# Nanobody design against a winged helix-turn-helix protein

The target was a winged helix-turn-helix domain-containing protein from Pseudomonadota.

Target sequence: MVNTSRDHPNSGAAQRQRLLHRLRKGPATTIELRRDLDILMPAARVHELRHKHGEPIELVWTEAYTDAGRKHRVGLYLLHSGNGAGS

Starting nanobody, numbered sequentially along the chain: QVQLQESGGGLVQPGGSLRLSCAASGSTSSIQLMGWYRQAPGKQREQVATILNDGSPLYADSVKGRFTISRDNAKNTVYLQMNSLKPEDTAVYYCNAYHQVGPGRFTSSWGQGTQVTVSS

Co-folded model of the target and the binder:
Amino acid sequence: MVNTSRDHPNSGAAQRQRLLHRLRKGPATTIELRRDLDILMPAARVHELRHKHGEPIELVWTEAYTDAGRKHRVGLYLLHSGNGAGS
Amino acid sequence: QVQLQESGGGLVQPGGSLRLSCAASGSTSSIQLMGWYRQAPGKQREQVATILNDGSPLYADSVKGRFTISRDNAKNTVYLQMNSLKPEDTAVYYCNAYHQVGPGRFTSSWGQGTQVTVSS
Repeated sequence: MVNTSRDHPNSGAAQRQRLLHRLRKGPATTIELRRDLDILMPAARVHELRHKHGEPIELVWTEAYTDAGRKHRVGLYLLHSGNGAGS
Repeated sequence: QVQLQESGGGLVQPGGSLRLSCAASGSTSSIQLMGWYRQAPGKQREQVATILNDGSPLYADSVKGRFTISRDNAKNTVYLQMNSLKPEDTAVYYCNAYHQVGPGRFTSSWGQGTQVTVSS
């Protein structure tokens, strides 16, 4: 019997790897993580990285303009250095 | 577009101090936050210090207590005071501004970098 496994390039582990790699290059909004990194639930992936993998990711709030030109609070994720070196 | 100009790098002995400056120009009202990153030869770029919208700093563990980030909003300038410098702090230091470039679109702008060398 031959077992084949699916290739899942967007598994939870793959999403965490892309998210962590991206945050090493600077801050990212939830919008950017969903749109550019194909991460449907960025908060869940960040929670896993913080609590299961010990990554020092901080959520901060800022204001940005929406498509309608209104100001809205936007969450930003930041990785601060010091304990993420083991990736 | 946001343009960043760093200054203040140089050669210094261990234990010495340097102050980096980063002046932002262009669409500065679109800036969400600013900070400093550094990259040593053969290493990945790492966050050093970030100043948040409320003025709160966020530091890398390796620089806490030695480096201080501050901002002069009137000049759109961010400073990094680096005290008690160590050879391990040797790197090119890059200013970063994370800013909105359209509805739902954000990007980082980077300065050209300024070399900091800590060597006896």

All structures and binding effects described here were predicted by computation, not measured.

1. The first mutant combined the binder replacements Q32P, N96Q and Y98R and was predicted to destabilize the complex. No reliable pose emerged. In the starting design, CDR3 residue Y98 lay against the target's P27, A28, T29 and L76 and hydrogen-bonded to its T29 backbone and E32. Arginine could pair with glutamate but probably replaced the ring poorly, while proline could not reproduce the hydrogen bond from CDR1 residue Q32 to target T62.

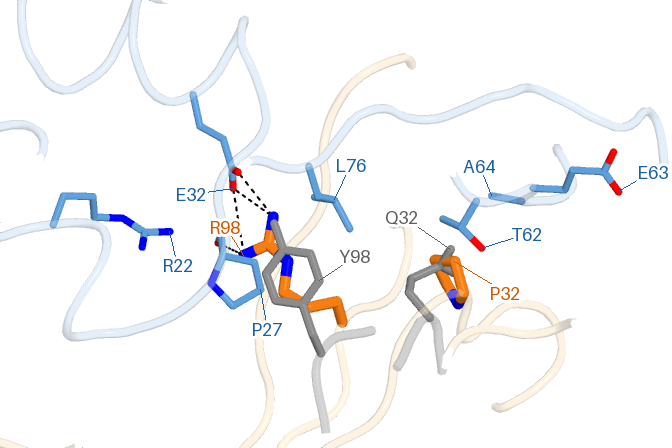
Y98R and Q32P near target P27, E32, T62 and L76, with old side chains gray, new ones orange and target residues blue. Each close-up shows one of several predicted models, with close polar atoms joined by dashes; a bond that most other predictions lack is treated as absent in the text.

2. Destabilization was predicted for L33Y, Y98P and R105E, and the binding pose was uncertain. Proline removed Y98's ring and hydroxyl and constrained the CDR3 backbone. In CDR1, tyrosine may have crowded the nonpolar patch of target P27, L76 and L78 that L33 had covered.

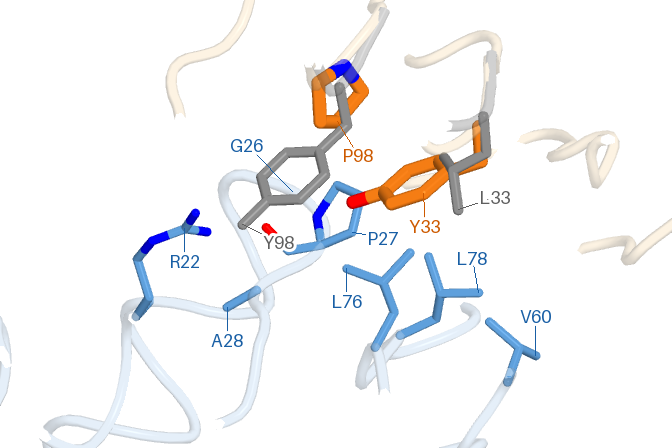
Y98P and L33Y overlaid on the earlier pose, beside target P27, A28, L76 and L78.

3. Together, L58T, Y98W and S108W were predicted to destabilize the complex. The model could not place this mutant with confidence. Tryptophan kept position 98 aromatic but was bulkier and lacked the hydroxyl. In CDR2, threonine offered less surface than L58 had presented to target E58, L78 and H80.

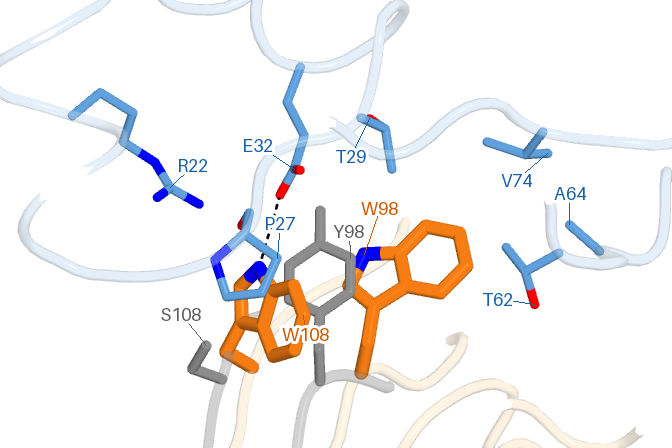
Y98W and S108W with target P27, T29, E32 and T62.

4. With L33F, Y59Q and G104W, predicted stability was about unchanged. In CDR3, G104 had hydrogen-bonded through its backbone to target R35, whereas W104 packed against target I31, T66, H72 and V74. The binder's F33 traded target L78 for V60, and its Y98 lost the A28 contact and T29 backbone bond. Added packing may have been offset by the lost hydrogen bonds, and the incumbent stayed.

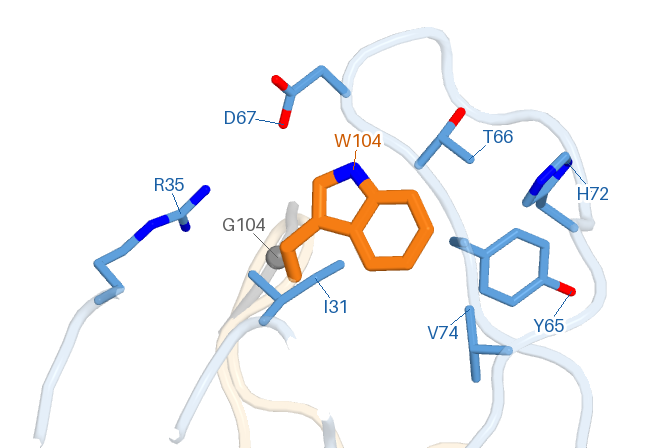
G104W among target I31, R35, T66, H72 and V74.

5. The combination L58N, Y98K and P103K was predicted to destabilize the complex and yielded no dependable pose. Like arginine, lysine at 98 offered a charge for target E32 but no flat ring for the P27–T29 loop. The mutant also gave up the leucine that met target L78 and the CDR3 proline that rested on target D67, so the cause was not isolated.

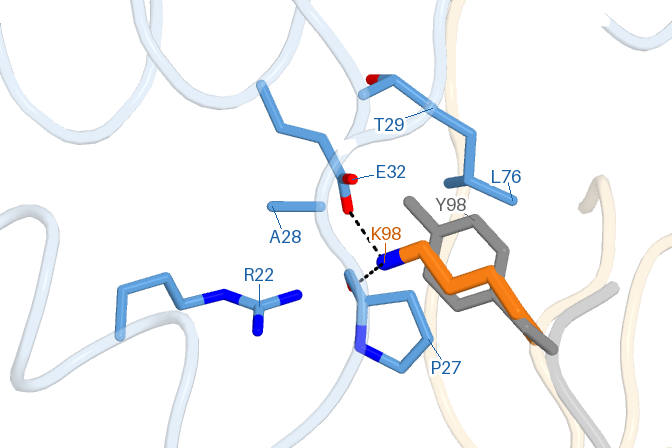
Y98K beside target P27, A28, T29, E32 and L76.

6. A less stable complex was predicted for L33S, P103K and F106L. The pose was unresolved even with Y98 intact. Serine reduced the binder's cover of target P27, L76 and L78, and leucine replaced a CDR3 ring that lay on target T29 and A64. Lysine at 103 may also have loosened a loop that proline had stiffened.

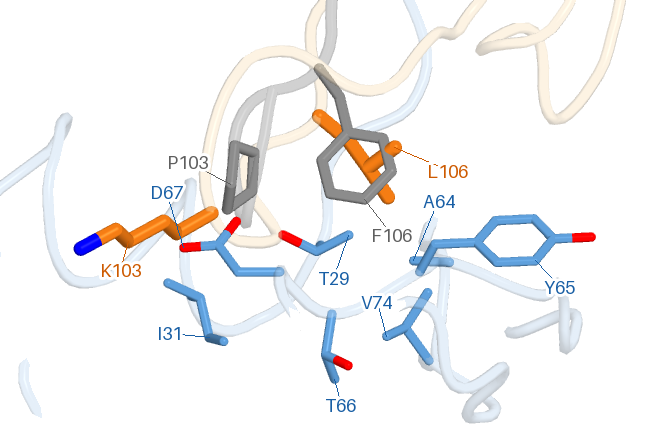
F106L and P103K near target T29, A64, T66 and D67.

7. Introducing L58F, Y59G and P103N made little difference to predicted stability. The binder's N103 kept the contact with target D67, added a backbone hydrogen bond to it and reached T66. Its F58 exchanged target L78 for V60, while Y98 lost target A28. Binder Y59 had only grazed target H80, which may explain why glycine was tolerated. The starting design remained the incumbent.

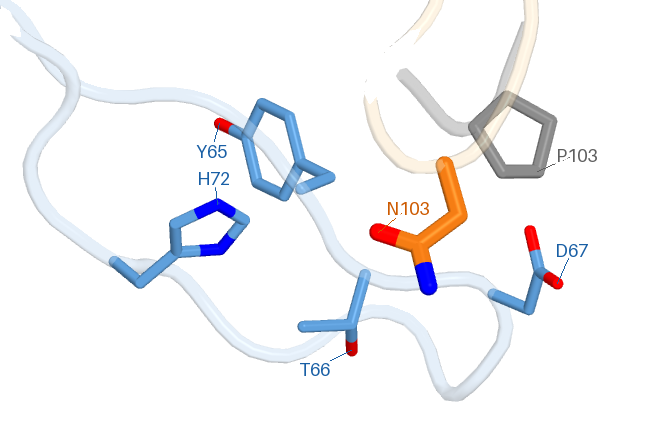
P103N next to target Y65, T66, D67 and H72.

8. The pair L52D and F106P was predicted to destabilize the complex, and no trustworthy pose was found. CDR2 residue L52 had packed against target V60, an unfavorable neighbor for a charged aspartate. Proline at 106 removed the ring over target T29 and A64 and may have distorted CDR3.

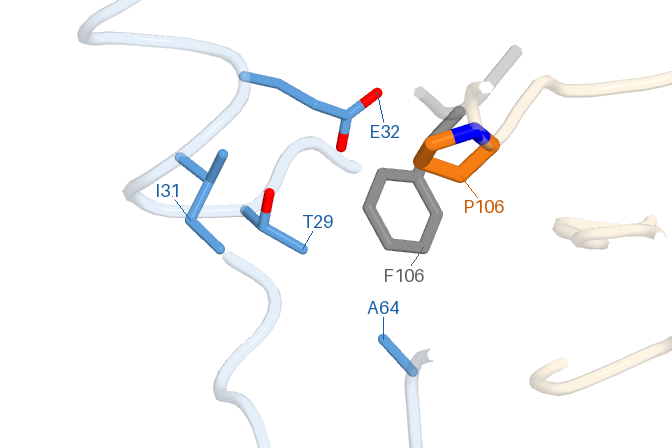
F106P with target T29, I31, E32 and A64.

9. The pair L58F and G104D was predicted to stabilize the complex. The binder's D104 retained the backbone bond to target R35, packed on I31, hydrogen-bonded to H72 and paired backbone to backbone with Y65. A small, acidic side chain plausibly suited this site beside arginine and histidine. Binder F58 added target V60 without losing L78, and binder R105 moved against target R35 despite their like charges. This mutant became the incumbent.

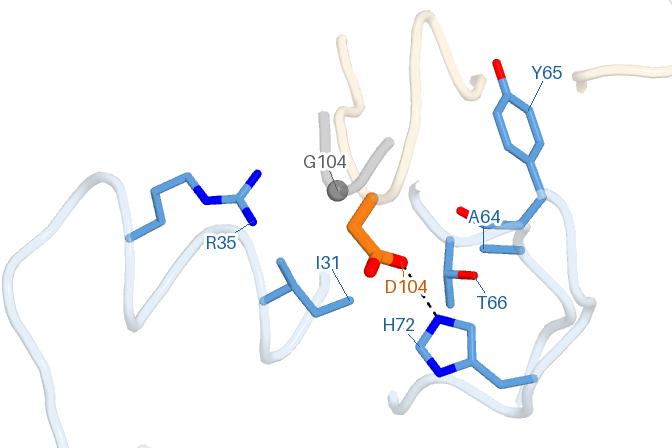
G104D among target I31, R35, Y65 and H72.

10. Stabilization was predicted for Q32Y, S56T and V101T, and all were carried forward. Binder Q32 had hydrogen-bonded to target T62. The longer Y32 instead lay across T62 and E63 on that target strand and bonded to the E63 backbone. The binder's Y98 and F106 gained packing on target E32, although its T50 left target L78. Neither new threonine made a steady contact, so the tyrosine was the likeliest contributor.

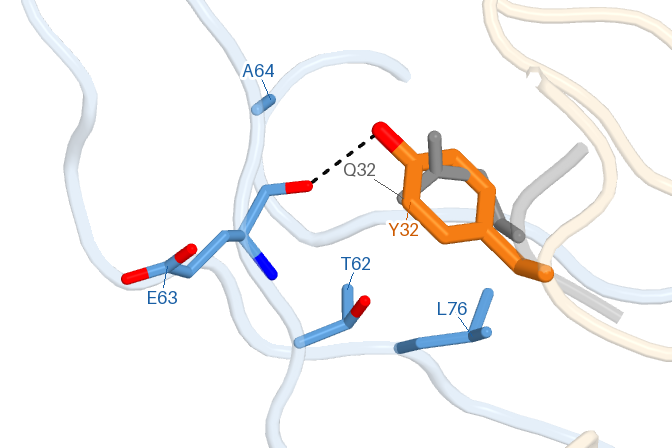
Q32Y beside target T62, E63, A64 and L76.

11. The replacements Y59S, Q100D and P103K were predicted to destabilize the complex severely. The binder adopted a different pose, with none of the new residues steadily touching the target. CDR3 residue Q100 had packed on target A64 and Y65 and bonded to the Y65 backbone, while P103 had covered target Y65 through D67. Aspartate was perhaps too short to keep that bond, and the loop may have lost its hold on the strand.

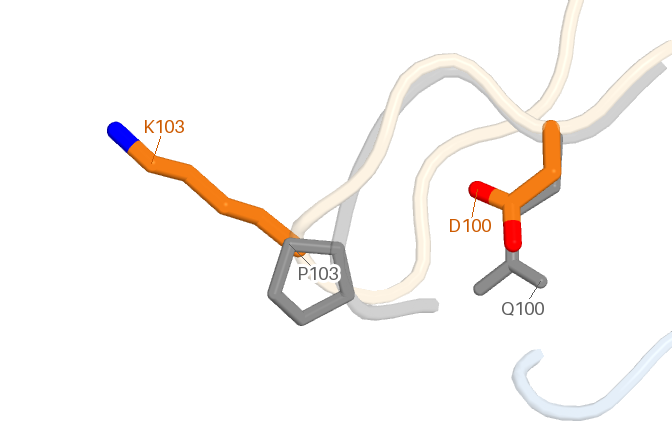
Q100D and P103K in the superposed designs, with no target residue close enough to draw.

12. Predicted stability hardly moved with D54T and H99G. Neither position, in CDR2 and CDR3 respectively, held a steady target contact before or after. Small shifts elsewhere appeared to balance, with binder L33 gaining target L78 and binder Y98 losing target A28, for example. The incumbent was kept.

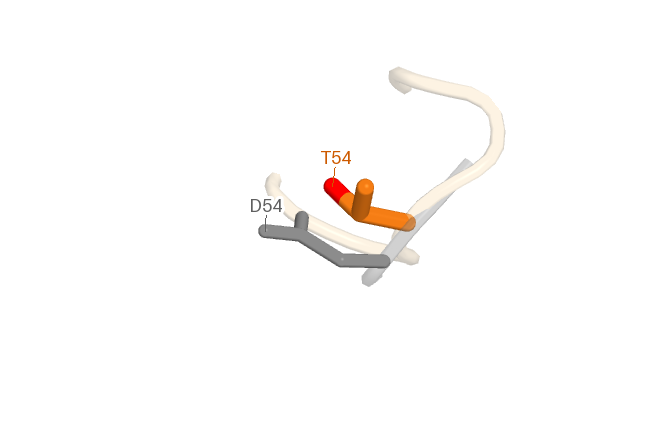
D54T, with no target residue close enough to draw.

13. The mutant carrying D54T, T107S and S108M was predicted to be about as stable as the incumbent. In CDR3, S108 had only brushed target P27, and the longer M108 packed on both G26 and P27. However, framework residue Y37 lost target G26, and binder F58 and Y98 lost target L78 and A28 respectively. Contacts seemed merely redistributed, and these replacements were dropped.

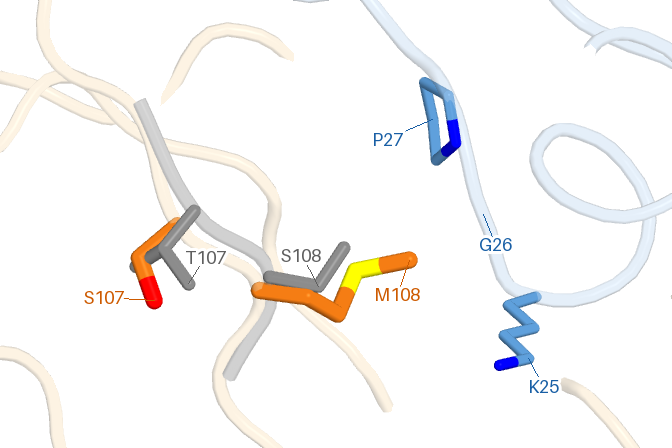
S108M and T107S near target K25, G26 and P27.

14. Three CDR2 replacements, L52P, D54T and P57I, were predicted to stabilize the complex and gave a new incumbent. Binder P52 packed on target L78, whereas leucine had met V60. Binder T54 grazed V60, and I57 made no steady contact. The previously idle binder T56 now hydrogen-bonded to target E58 through side chain and backbone, although framework Q47 lost its bonds to target S81. Since D54T had appeared in two neutral mutants, reshaping of the loop by the proline changes was a plausible explanation.

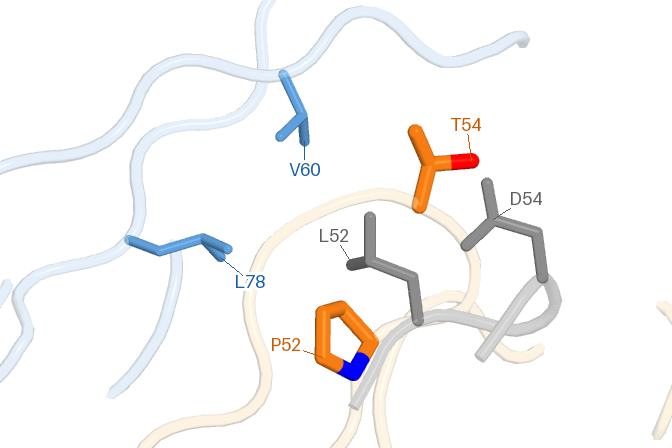
L52P and D54T beside target V60 and L78.

15. For L33S, F58A and F106V, the prediction was a more stable complex, and all were retained. Each side chain shrank: binder S33 and A58 barely reached the target, and V106 kept only target E32 from phenylalanine's contacts with T29, I31, E32 and A64. Meanwhile, binder Y32 reached target T29, T50 met target P27, and Y37 bonded to the target's K25 backbone. Less bulk may have let the binder settle differently, though the contacts did not fully explain the gain. L33S had also appeared in mutant 6, so it was not sufficient in every setting.

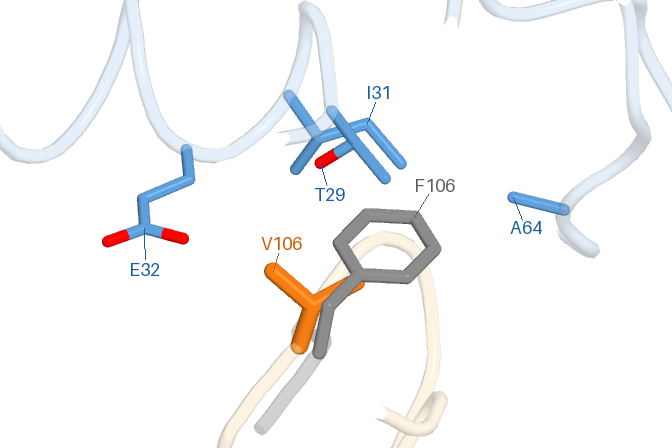
F106V with target T29, I31, E32 and A64.

16. A large destabilization was predicted for Y98F with D104Y, and the pose became uncertain. Phenylalanine kept the ring but lacked the hydroxyl with which Y98 bonded to target T29 and E32. Tyrosine at 104 replaced the compact aspartate that bonded to target H72. Either change could have been responsible, although a large ring at 104 had been tolerated in mutant 4.

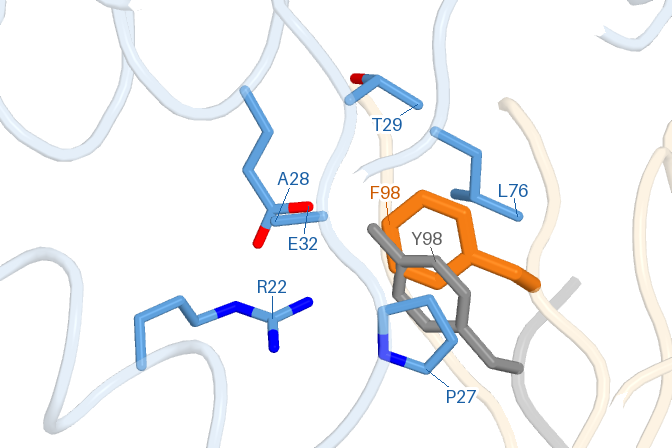
Y98F beside target P27, A28, T29, E32 and L76.

17. Combining Y59Q, P103L and R105K was predicted to destabilize the complex greatly. Binder P103 had packed on target Y65, T66 and D67, but L103 only skimmed target R35, and K105 lost arginine's packing on R35. Backbone bonds from binder positions 59 and 56 to target S81 and E58 disappeared, as did Y32's bond to target E63. Binder S29 now paired with target Y65, suggesting that the nanobody had shifted across the surface.

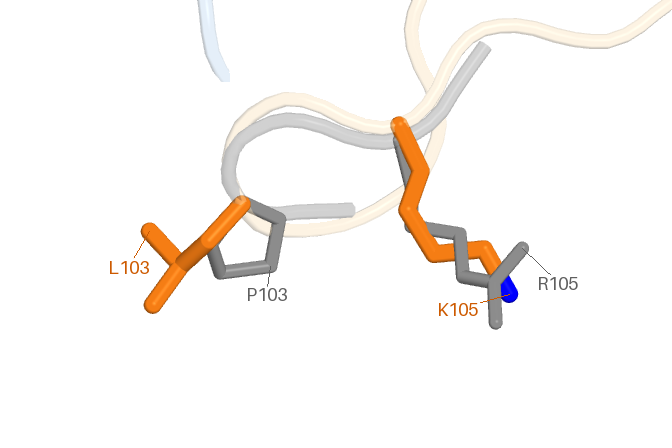
P103L and R105K in the superposed designs, with no target residue close enough to draw.

The best design overall was mutant 15, which carried Q32Y, L33S, L52P, D54T, S56T, P57I, L58A, V101T, G104D and F106V. It had a confidently modelled interface and was predicted to form a far more stable complex than the starting design.

Final sequence: QVQLQESGGGLVQPGGSLRLSCAASGSTSSIYSMGWYRQAPGKQREQVATIPNTGTIAYADSVKGRFTISRDNAKNTVYLQMNSLKPEDTAVYYCNAYHQTGPDRVTSSWGQGTQVTVSS

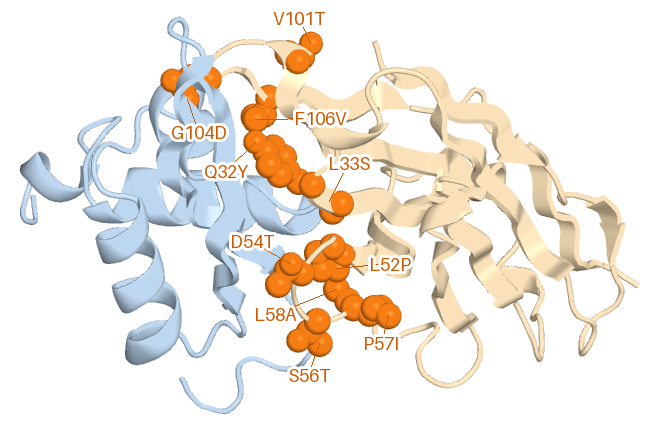
The final complex, with the target pale blue, the binder pale orange and side chains that differ from the start shown as orange spheres.

The predictions favored a CDR3 anchored by tyrosine at 98, with its ring on the target's P27–T29 loop and L76 and its hydroxyl available to T29 and E32. They also favored binder Q100 and P103 along target A64–D67, and a small acidic residue at 104 between target R35, Y65 and H72. Outside CDR3, the preferred binder had tyrosine at 32 on target T62 and E63, proline at 52 on target L78, and threonine at 56 bonding to target E58. Small side chains sufficed at binder positions 33, 58 and 106.

The predictions argued against replacing binder Y98, placing lysine or leucine at 103, or using aspartate at 52 or 100 or proline at 106. Every mutant combined several replacements, so these preferences were inferences from combinations.